The target was an HTH asnC-type domain-containing protein, and its sequence, which may be one domain of the whole, was: MGLSEAAVRQRVQKLLDQGVMQIVAVTDPLTVGFRRQAMVGINVEGDLDPVADALTAMAECEYVVMTAGSFDLMVEIVCEDDDHLLDVINKRIRTLPGVRSTESFVYLKLKKQTYMWGTR
The binder was a nanobody, numbered here straight along the chain, and it started as: QVQLVESGGGLVQSGDSLRLSCTASGRTDEINVMGWYRQAPGKRRELVADISEEGEIKYADSVKGRFTISRDNTKDTVYLQMNSLKPEDTAVYYCNADNEITLNSYWGKGTQVTVSS

Folding the sequences together gives this model.
């Protein structure tokens, strides 16, 4: 999917005007960051395993989880910038055979992250 | 949160026309692009055409001049008029609805189009 700059700008402005979205400008370039993270919830029609295998093969996918709930799979992705994030979600994940829907949860701020599961 | 239902597929002969429709339901206020993709056996799913809320249209080169996409915003419905069909157009056609800001994406179950020579 290719978006023109004008189309993206117009849609962002529409969300801002409707009060759906708020953009916070950061004047320090270092705090903008060079990483983008998102959790993507995925629903699949048919066999989950081919979709999960394809996701597991992607370097940007930090982990892939089959879940019981509203989503069949949840995958965490890490990307270098917004263009990389768009490419991974729009061109590689959502177009995988069997994907019925994707819902993206782009991270704004990590409040806590710990991996102490191995101490049990 | 968004369900898509396609209709209008079938078996036709080369040179015939078909019209596909896709109606969205649920949280349709989150949708700003609707369109059609197709997938032939052994091939990747490819864009056929899409159309934004504002009427911005994109076509794949292979269908330009033969296919026309249109949208009825009052019915949350997108149409694909397919003229001068060729055997190469044989595929499952999937309706797609996107929110280009949130990156949420929804697919229909697909409708088969088969074009015999």
């Amino acid at each position: 999917m290719g978006l023109s700059e004008a189309a993206v700008r117009q849609r962002v402005q529409k969300l801002l005007d409707q009060g759906v979205m708020q953009i916070v400008a950061v004047t320090d370039p270092l705090t903008v960051g060079f990483r983008r993270q998102a959790m993507v919830g995925i629903n699949v029609e048919g066999d989950l395993d081919p979709v999960a295998d394809a996701l597991t093969a992607m370097a940007e996918c930090e982990y892939v989880v089959m879940t019981a709930g509203s989503f069949d799979l949840m995958v965490e992705i890490v990307c270098e910038d917004d263009d990389h994030l768009l490419d991974v979600i729009n061109k590689r994940i959502r177009t995988l055979p069997g994907v019925r829907s994707t819902e993206s949860f782009v991270y704004l701020k990590l409040k806590k992250q710990t991996y102490m599961w191995g101490t049990r | 949160q968004v369900q898509l239902v396609e209709s209008g597929g079938g078996l036709v002969q080369s040179g015939d026309s078909l019209r596909l429709s896709c109606t969205a339901s649920g949280r349709t206020d989150e949708i700003n692009v609707m369109g059609w993709y197709r997938q032939a056996p052994g091939k990747r799913r490819e864009l056929v055409a899409d159309i934004s809320e504002e009427g911005e249209i994109k076509y794949a080169d292979s269908v330009k001049g033969r296919f026309t996409i249109s949208r009825d915003n009052t019915k949350d419905t997108v149409y694909l008029q397919m003229n001068s069909l060729k055997p190469e157009d044989t595929a499952v056609y999937y309706c797609n609805a996107d929110n280009e800001i949130t990156l949420n994406s929804y697919w229909g179950k697909g409708t088969q189009v088969t074009v015999s020579s």
Nobody ran an assay: the structures and the effects on binding alike were computed by models.

The first mutant was S105T, in the nanobody's CDR3, and it was predicted to weaken binding. In the starting design, Ser105 made an H-bond to the target's Arg94, packed against it, and paired backbone to backbone with the target's Thr102. With Thr105 the model gave no pose reliable enough to read contacts from. Threonine keeps the hydroxyl but is bulkier, so a likely reason is that there was little spare room here. The starting design remained the best design so far.

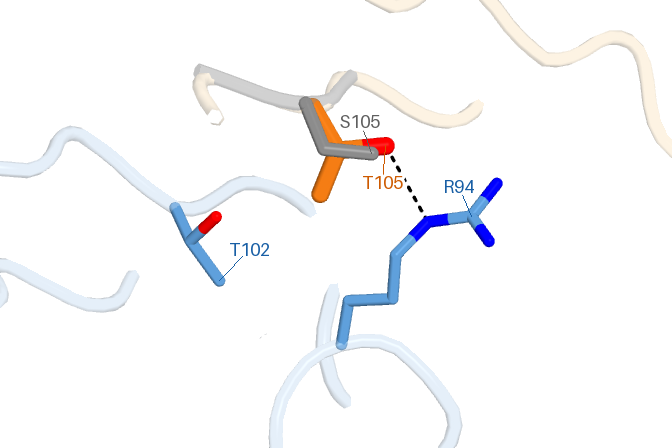
S105T in close-up, with the old side chain in gray, the new one in orange and the target's Arg94 and Thr102 in blue. The close-ups each come from a single predicted structure, whose polar contacts are dashed; the text follows the consensus of the predictions, so the two can differ.

The next mutant, N104R/S105Y, changed two neighbors in CDR3, and predicted binding was again reduced. Asn104 had packed on the target's Glu103 and used its side chain to H-bond the backbone of Ser104, next to the Ser105 contacts just described. Neither new side chain could be placed with confidence. Tyrosine is far larger than serine, which may have cost the fit at 105, but the pair can't tell us which swap did the harm. The starting design was kept.

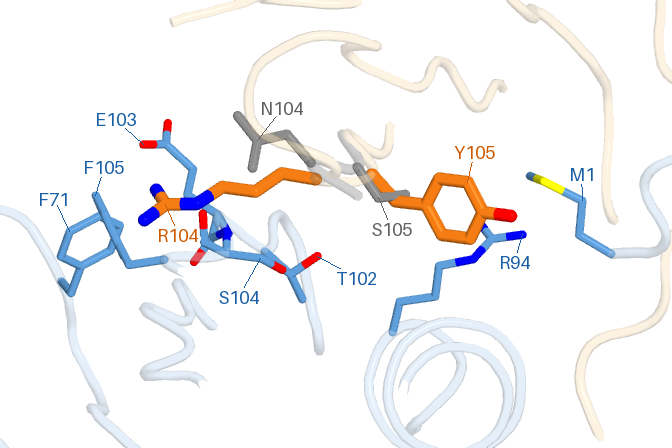
N104R and S105Y laid onto the earlier design's pose, near the target's Arg94, Thr102, Glu103 and Ser104.

Then came N96I, near the start of CDR3, and it was predicted to improve binding. Asn96 had made an H-bond to the target's Arg94. Ile96 gave that up and packed on the same arginine instead, while Ser105 lost its own packing there. Arginine carries a long carbon chain below its charge, and the nonpolar isoleucine probably suited that stretch better than asparagine did. N96I became the best design so far, and the next swap was made on top of it.

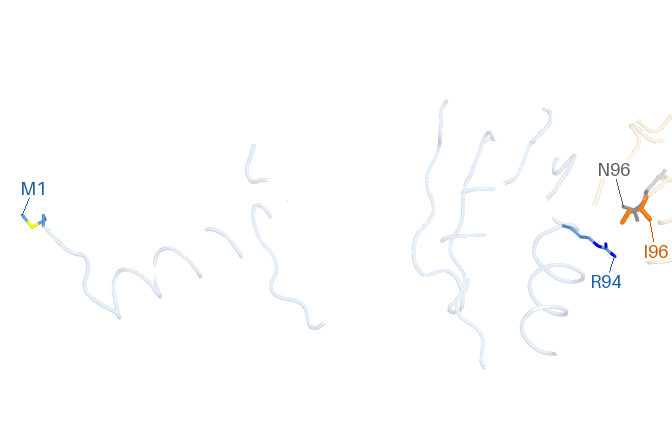
N96I in close-up, with the target's Met1 and Arg94 drawn.

T102I, further along CDR3, left predicted binding essentially unchanged. Thr102 sat at the rim of the interface, just within reach of the target's Ser104, and Ile102 stayed equally marginal. The one contact gained was elsewhere, where the nanobody's Tyr106 now packed on the target's Glu103. A side chain that touches so little probably has little to lose or gain by turning nonpolar. The swap was not carried forward.

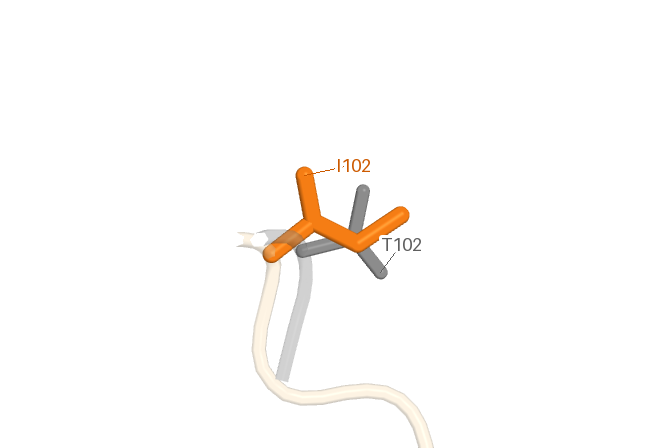
T102I in close-up, where no target residue lies close enough to be drawn.

The neighboring swap, L103H, brought a large predicted loss. Leu103 had packed on three nonpolar residues of a target helix, Leu85, Leu86 and Ile89, while its backbone made an H-bond to Ser104. With His103 the model no longer settled on a trustworthy pose. Histidine is polar, and a greasy patch like this one likely offers it poor company. N96I stayed the best design so far.

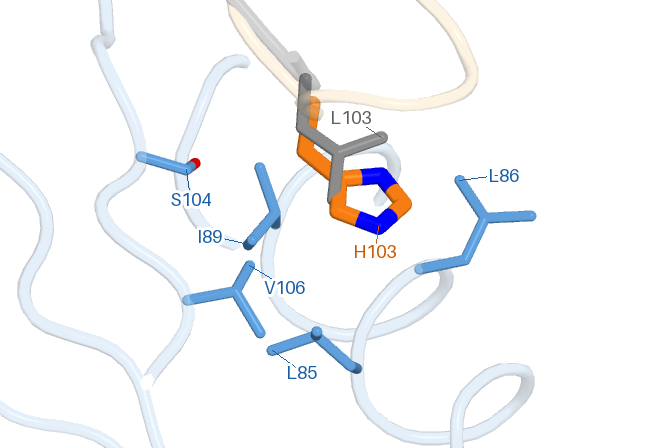
L103H in close-up, with the target's Leu85, Leu86, Ile89, Ser104 and Val106 drawn.

D98A, also in CDR3, was predicted to strengthen binding, even though it removed a salt bridge. Asp98 had paired with the target's Arg94, and Ala98 only grazed that residue. Around it, the Ser105 side chain traded its H-bond to Arg94 for one to Thr102, and the nanobody's framework Trp107 gained packing on the target's Val99. Those new contacts may have helped, but they don't fully explain why losing the charge pair paid off. D98A was kept, joining N96I.

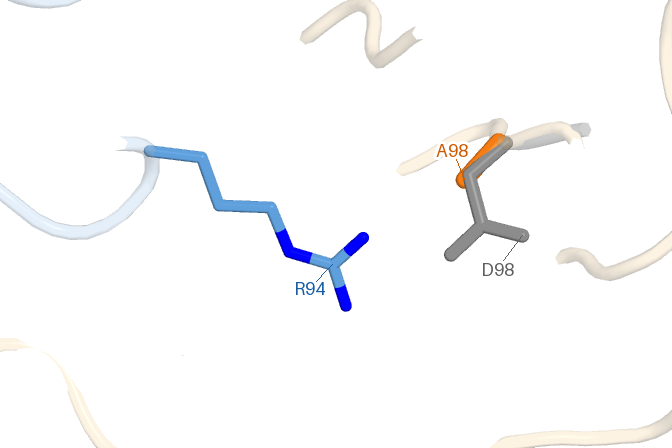
D98A in close-up, with the target's Arg94 drawn.

On that background, S105D led to a large predicted loss. Ser105 was now bound to the target's Thr102 twice over, through a backbone pairing and through its side chain. No dependable pose came back for Asp105. A negative charge close to Arg94 might have looked attractive on paper, so charge alone doesn't account for the result. Aspartate is also larger than serine, and that may have mattered more. The best design so far still carried N96I and D98A.

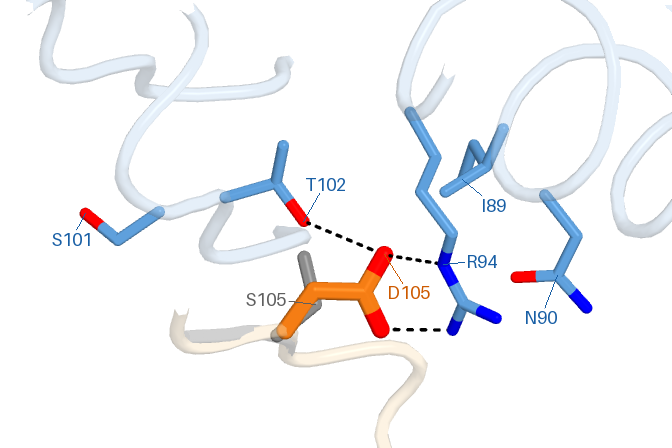
S105D in close-up, with the target's Ile89, Asn90, Arg94, Ser101 and Thr102 drawn.

I96F returned to the position that had gone from asparagine to isoleucine, and it was predicted to impair binding. Phe96 still packed on the target's Arg94, as Ile96 had. What disappeared was the packing of the nanobody's Trp107 on that same arginine. The ring of phenylalanine is bulkier than isoleucine, and it may have crowded a shared surface. Ile96 was retained.

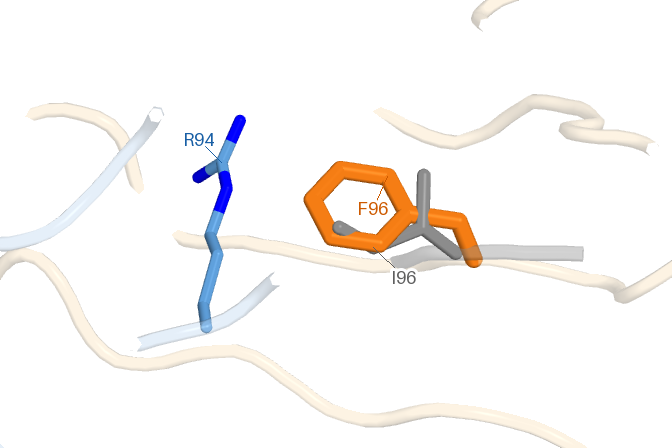
I96F in close-up, with the target's Arg94 drawn.

A98L enlarged the small side chain at 98, and predicted binding was reduced. Leu98 came no closer to the target's Arg94 than Ala98 had, so the added bulk earned no contact of its own. Meanwhile, the backbone H-bond from the nanobody's Leu103 to the target's Ser104 was lost. The larger side chain perhaps disturbed the loop around it. Ala98 stayed in place.

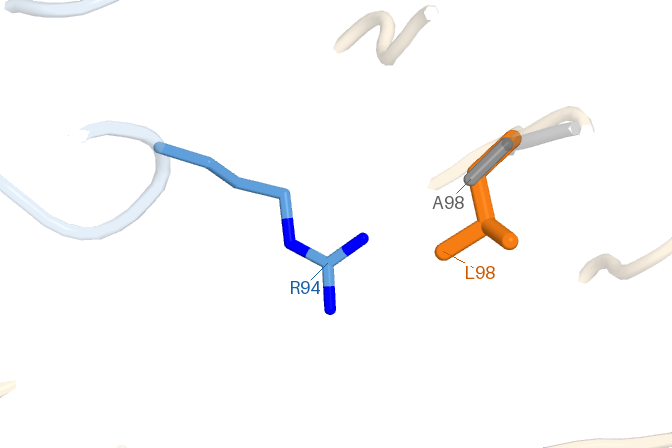
A98L in close-up, with the target's Arg94 drawn.

The mutant T102R/L103M changed two adjacent CDR3 residues, and it came with a predicted gain. Arg102 remained at the margin near the target's Ser104. Met103 kept the packing on Leu85, Leu86 and Ile89, kept the backbone H-bond to Ser104, and reached Asn90 as well. The nanobody's Glu100, itself unchanged, now made a salt bridge with Arg94 and bonded Asn90 through both its backbone and its side chain. Methionine is nonpolar like leucine, which fits the packing it preserved, but the two swaps were never separated, so the credit belongs to the pair. Both went forward, alongside N96I and D98A.

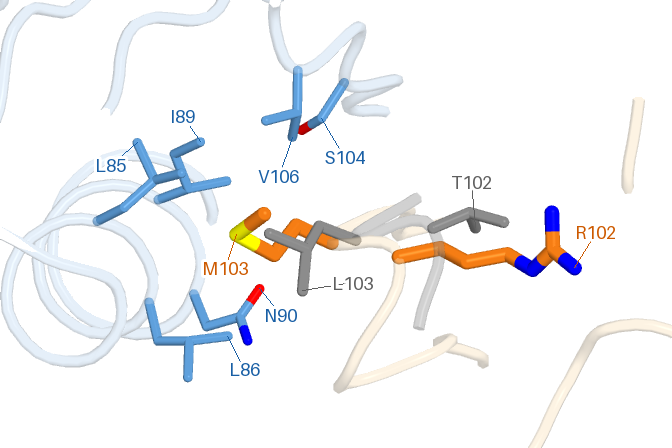
T102R and L103M in close-up, with the target's Leu85, Leu86, Ile89, Asn90, Ser104 and Val106 drawn.

A98G/R102K was predicted to weaken binding by a large margin. Gly98 had no lasting contact with the target, and Lys102 hovered near Ser104 just as Arg102 had. The damage showed elsewhere: the nanobody's Glu100 lost both H-bonds to the target's Asn90, and its framework Arg45 lost a side-chain H-bond to the backbone of Val99. Lysine keeps the positive charge of arginine, so a change of charge is an unlikely cause. Beyond that, the contacts don't say which swap was to blame. The best design so far was unchanged.

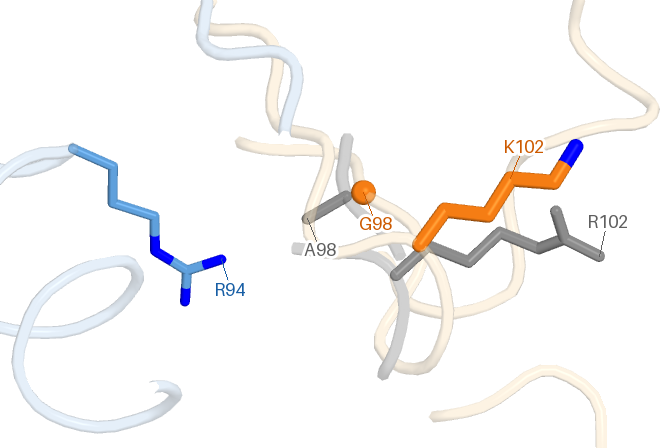
A98G and R102K in close-up, with the target's Arg94 drawn.

With E100D/S105G, predicted binding was reduced. Asp100 held on to the salt bridge with the target's Arg94 and the backbone H-bond to Asn90, but lost the side-chain H-bond to Asn90. Gly105 kept only the backbone pairing with Thr102; the packing on Arg94 and the other H-bonds to Thr102 were gone. So was the H-bond from Arg45 to Val99. Aspartate is shorter than glutamate, and glycine has no side chain to offer, so each swap could plausibly have contributed. Glu100 and Ser105 were kept.

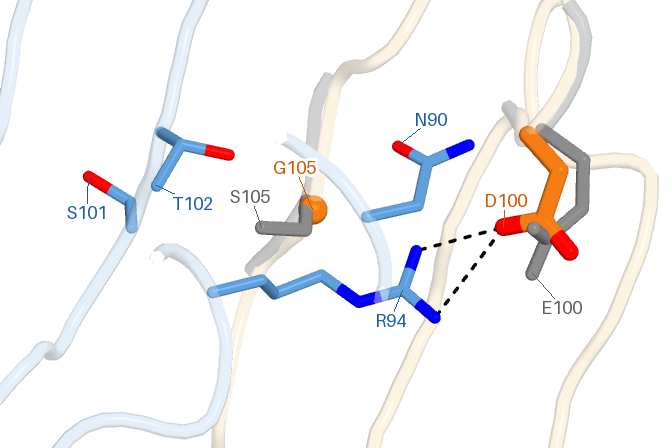
E100D and S105G in close-up, with the target's Asn90, Arg94, Ser101 and Thr102 drawn.

I96S/S105I put a small polar residue at 96 and a larger nonpolar one at 105, and the predicted loss was large. Ile96 had packed on the target's Arg94. Ser105 had packed there too, and had bonded Thr102 through backbone and side chain. The model offered no firm placement for either replacement. Serine has little nonpolar surface to lay on Arg94, and isoleucine cannot replace the hydroxyl's H-bond, though how the loss divides between them is unknown. Neither swap was adopted.

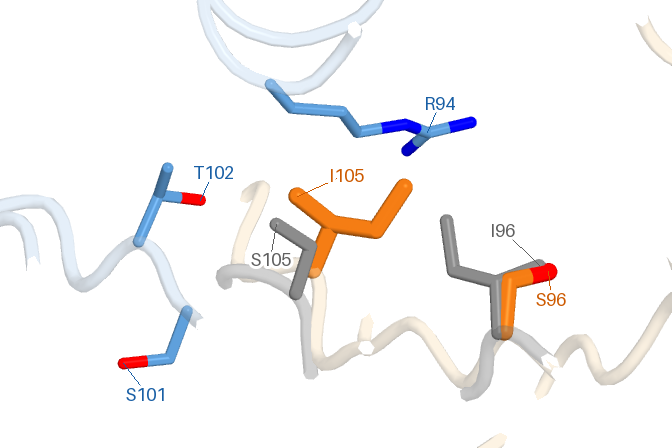
I96S and S105I laid onto the earlier design's pose, with the target's Arg94, Ser101 and Thr102 drawn.

A98Q/I101F was also predicted to impair binding severely. Both original residues were bystanders, Ala98 grazing the target's Arg94 and Ile101 grazing Leu86. Neither Gln98 nor Phe101 could be positioned with confidence. Both replacements are bulkier, and the loop may not have had room for them, but the old contacts give little to go on and the two effects can't be separated. The best design so far stood.

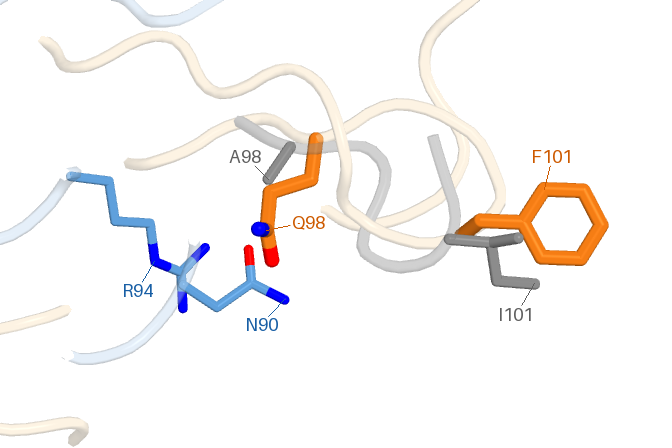
A98Q and I101F in close-up, with the target's Asn90 and Arg94 drawn.

E100Q/M103I produced another large predicted loss. Glu100 had held the target's Arg94 by a salt bridge and Asn90 by H-bonds, while Met103 had packed along Leu85, Leu86, Ile89 and Asn90. Confidence in the new pose was too low to trace what replaced them. Glutamine is close to glutamate in size but carries no charge, so it cannot form that salt bridge, which is one probable cause. What M103I added is unknown. Both original residues stayed.

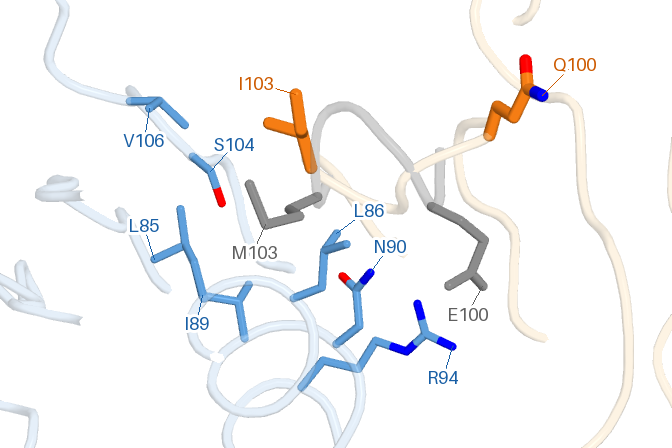
E100Q and M103I laid onto the earlier design's pose, with the target's Leu85, Leu86, Ile89, Asn90, Arg94 and Ser104 among the residues drawn.

I96R tried a charged side chain at 96, and predicted binding fell sharply. Ile96 had been packing on the target's Arg94; Arg96 had no pose worth interpreting. Two positive charges repel, and placing one arginine against another is a likely reason for the drop. Ile96 was kept once more.

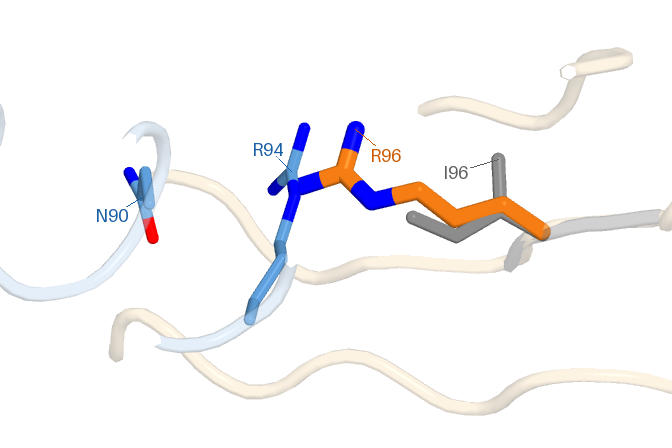
I96R laid onto the earlier design's pose, with the target's Asn90 and Arg94 drawn.

E100L tested position 100 by itself, and it was predicted to weaken binding greatly. Leu100 merely brushed the target's Leu86 and Arg94, in place of the salt bridge and the H-bonds to Asn90. Other contacts went as well: Met103 no longer packed on Asn90, Trp107 no longer packed on Arg94, and Arg45 lost its H-bond to Val99. Leucine has neither charge nor polarity with which to answer Arg94 and Asn90. Glu100 remained.

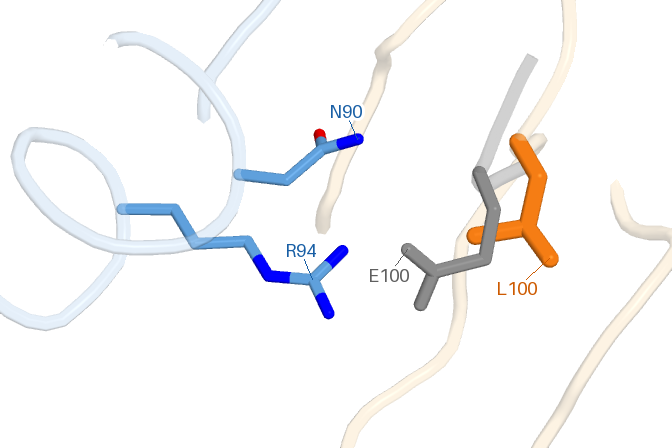
E100L in close-up, with the target's Asn90 and Arg94 drawn.

I96L exchanged one nonpolar side chain for another of the same size, and predicted binding was about the same. Leu96 packed on the target's Arg94 just as Ile96 had, although Arg45 lost its H-bond to the backbone of Val99. The similar size and polarity probably explain the even result. With no gain to bank, the best design so far kept Ile96.

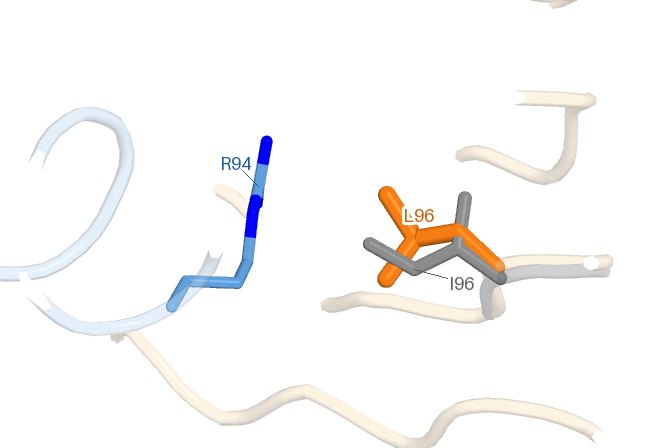
I96L in close-up, with the target's Arg94 drawn.

E100T/N104R was predicted to impair binding by a wide margin. The swaps touched Glu100, with its salt bridge to the target's Arg94 and its H-bonds to Asn90, and Asn104, which packed on Glu103 and bonded the backbone of Ser104. No credible pose emerged for either new residue. Threonine is uncharged and shorter, so it could not restore the salt bridge; the share owed to Arg104 is unclear. Neither swap was carried forward.

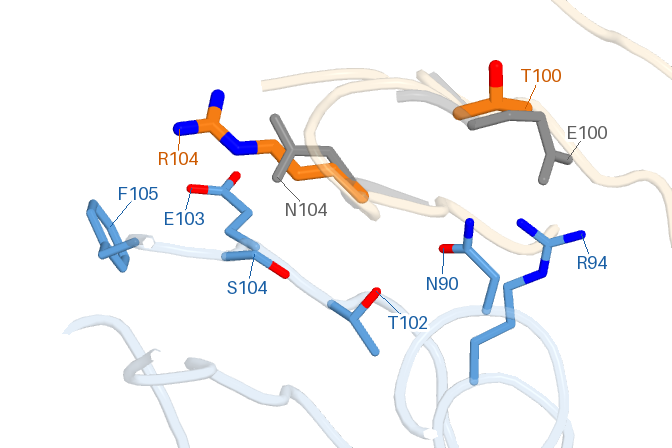
E100T and N104R laid onto the earlier design's pose, with the target's Asn90, Arg94, Thr102, Glu103 and Ser104 among the residues drawn.

That left the mutant with N96I, D98A, T102R and L103M as the best overall, with a large predicted gain over the starting design: QVQLVESGGGLVQSGDSLRLSCTASGRTDEINVMGWYRQAPGKRRELVADISEEGEIKYADSVKGRFTISRDNTKDTVYLQMNSLKPEDTAVYYCIAANEIRMNSYWGKGTQVTVSS

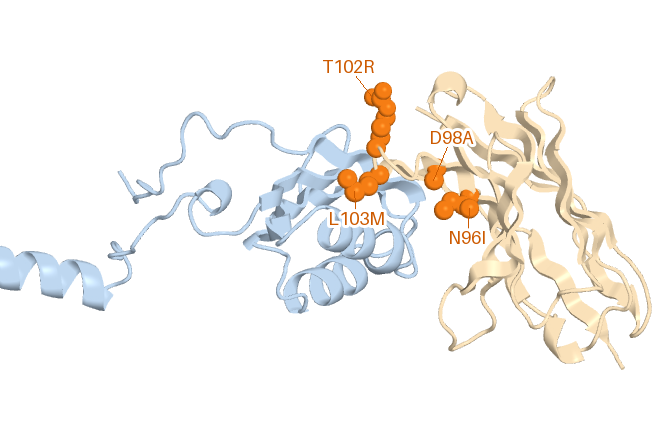
The whole final complex, with the target in pale blue, the binder in pale orange and the side chains that differ from the start as orange spheres.

So what does this target want from a binder? The predictions favor a CDR3 built around the target's Arg94, with a different kind of side chain at each point of contact.

At 96 they favor a mid-sized nonpolar residue, isoleucine or leucine, lying on Arg94. Asparagine and phenylalanine did less well, and arginine did much worse. At 98, alanine was preferred to both aspartate and leucine. At 100, glutamate looks central, since it reaches Arg94 and Asn90 together; leucine alone cost a great deal, and aspartate, glutamine and threonine all appeared in losing pairs.

At 103, the target's Leu85, Leu86 and Ile89 call for a flat-out nonpolar side chain. Leucine and methionine both served, and histidine did not. Isoleucine failed only in company, so it remains an open question. At 105, serine was never bettered: threonine and aspartate were worse on their own, and tyrosine, glycine and isoleucine were worse in pairs. Asn104 is worth keeping for its contacts with Glu103 and Ser104, though arginine there was never tried alone.

Position 102 sits at the edge. Isoleucine changed nothing there, and arginine came in with a winning pair, so its own value is unproven. Tyr106, Trp107 and Arg45 also touch the target in the final model, but none was ever varied.

The main thing to avoid is treating Arg94 as a simple call for negative charge. Glutamate at 100 was favored, yet removing aspartate at 98 helped and adding it at 105 hurt. By these predictions, where the charge sits matters as much as having it.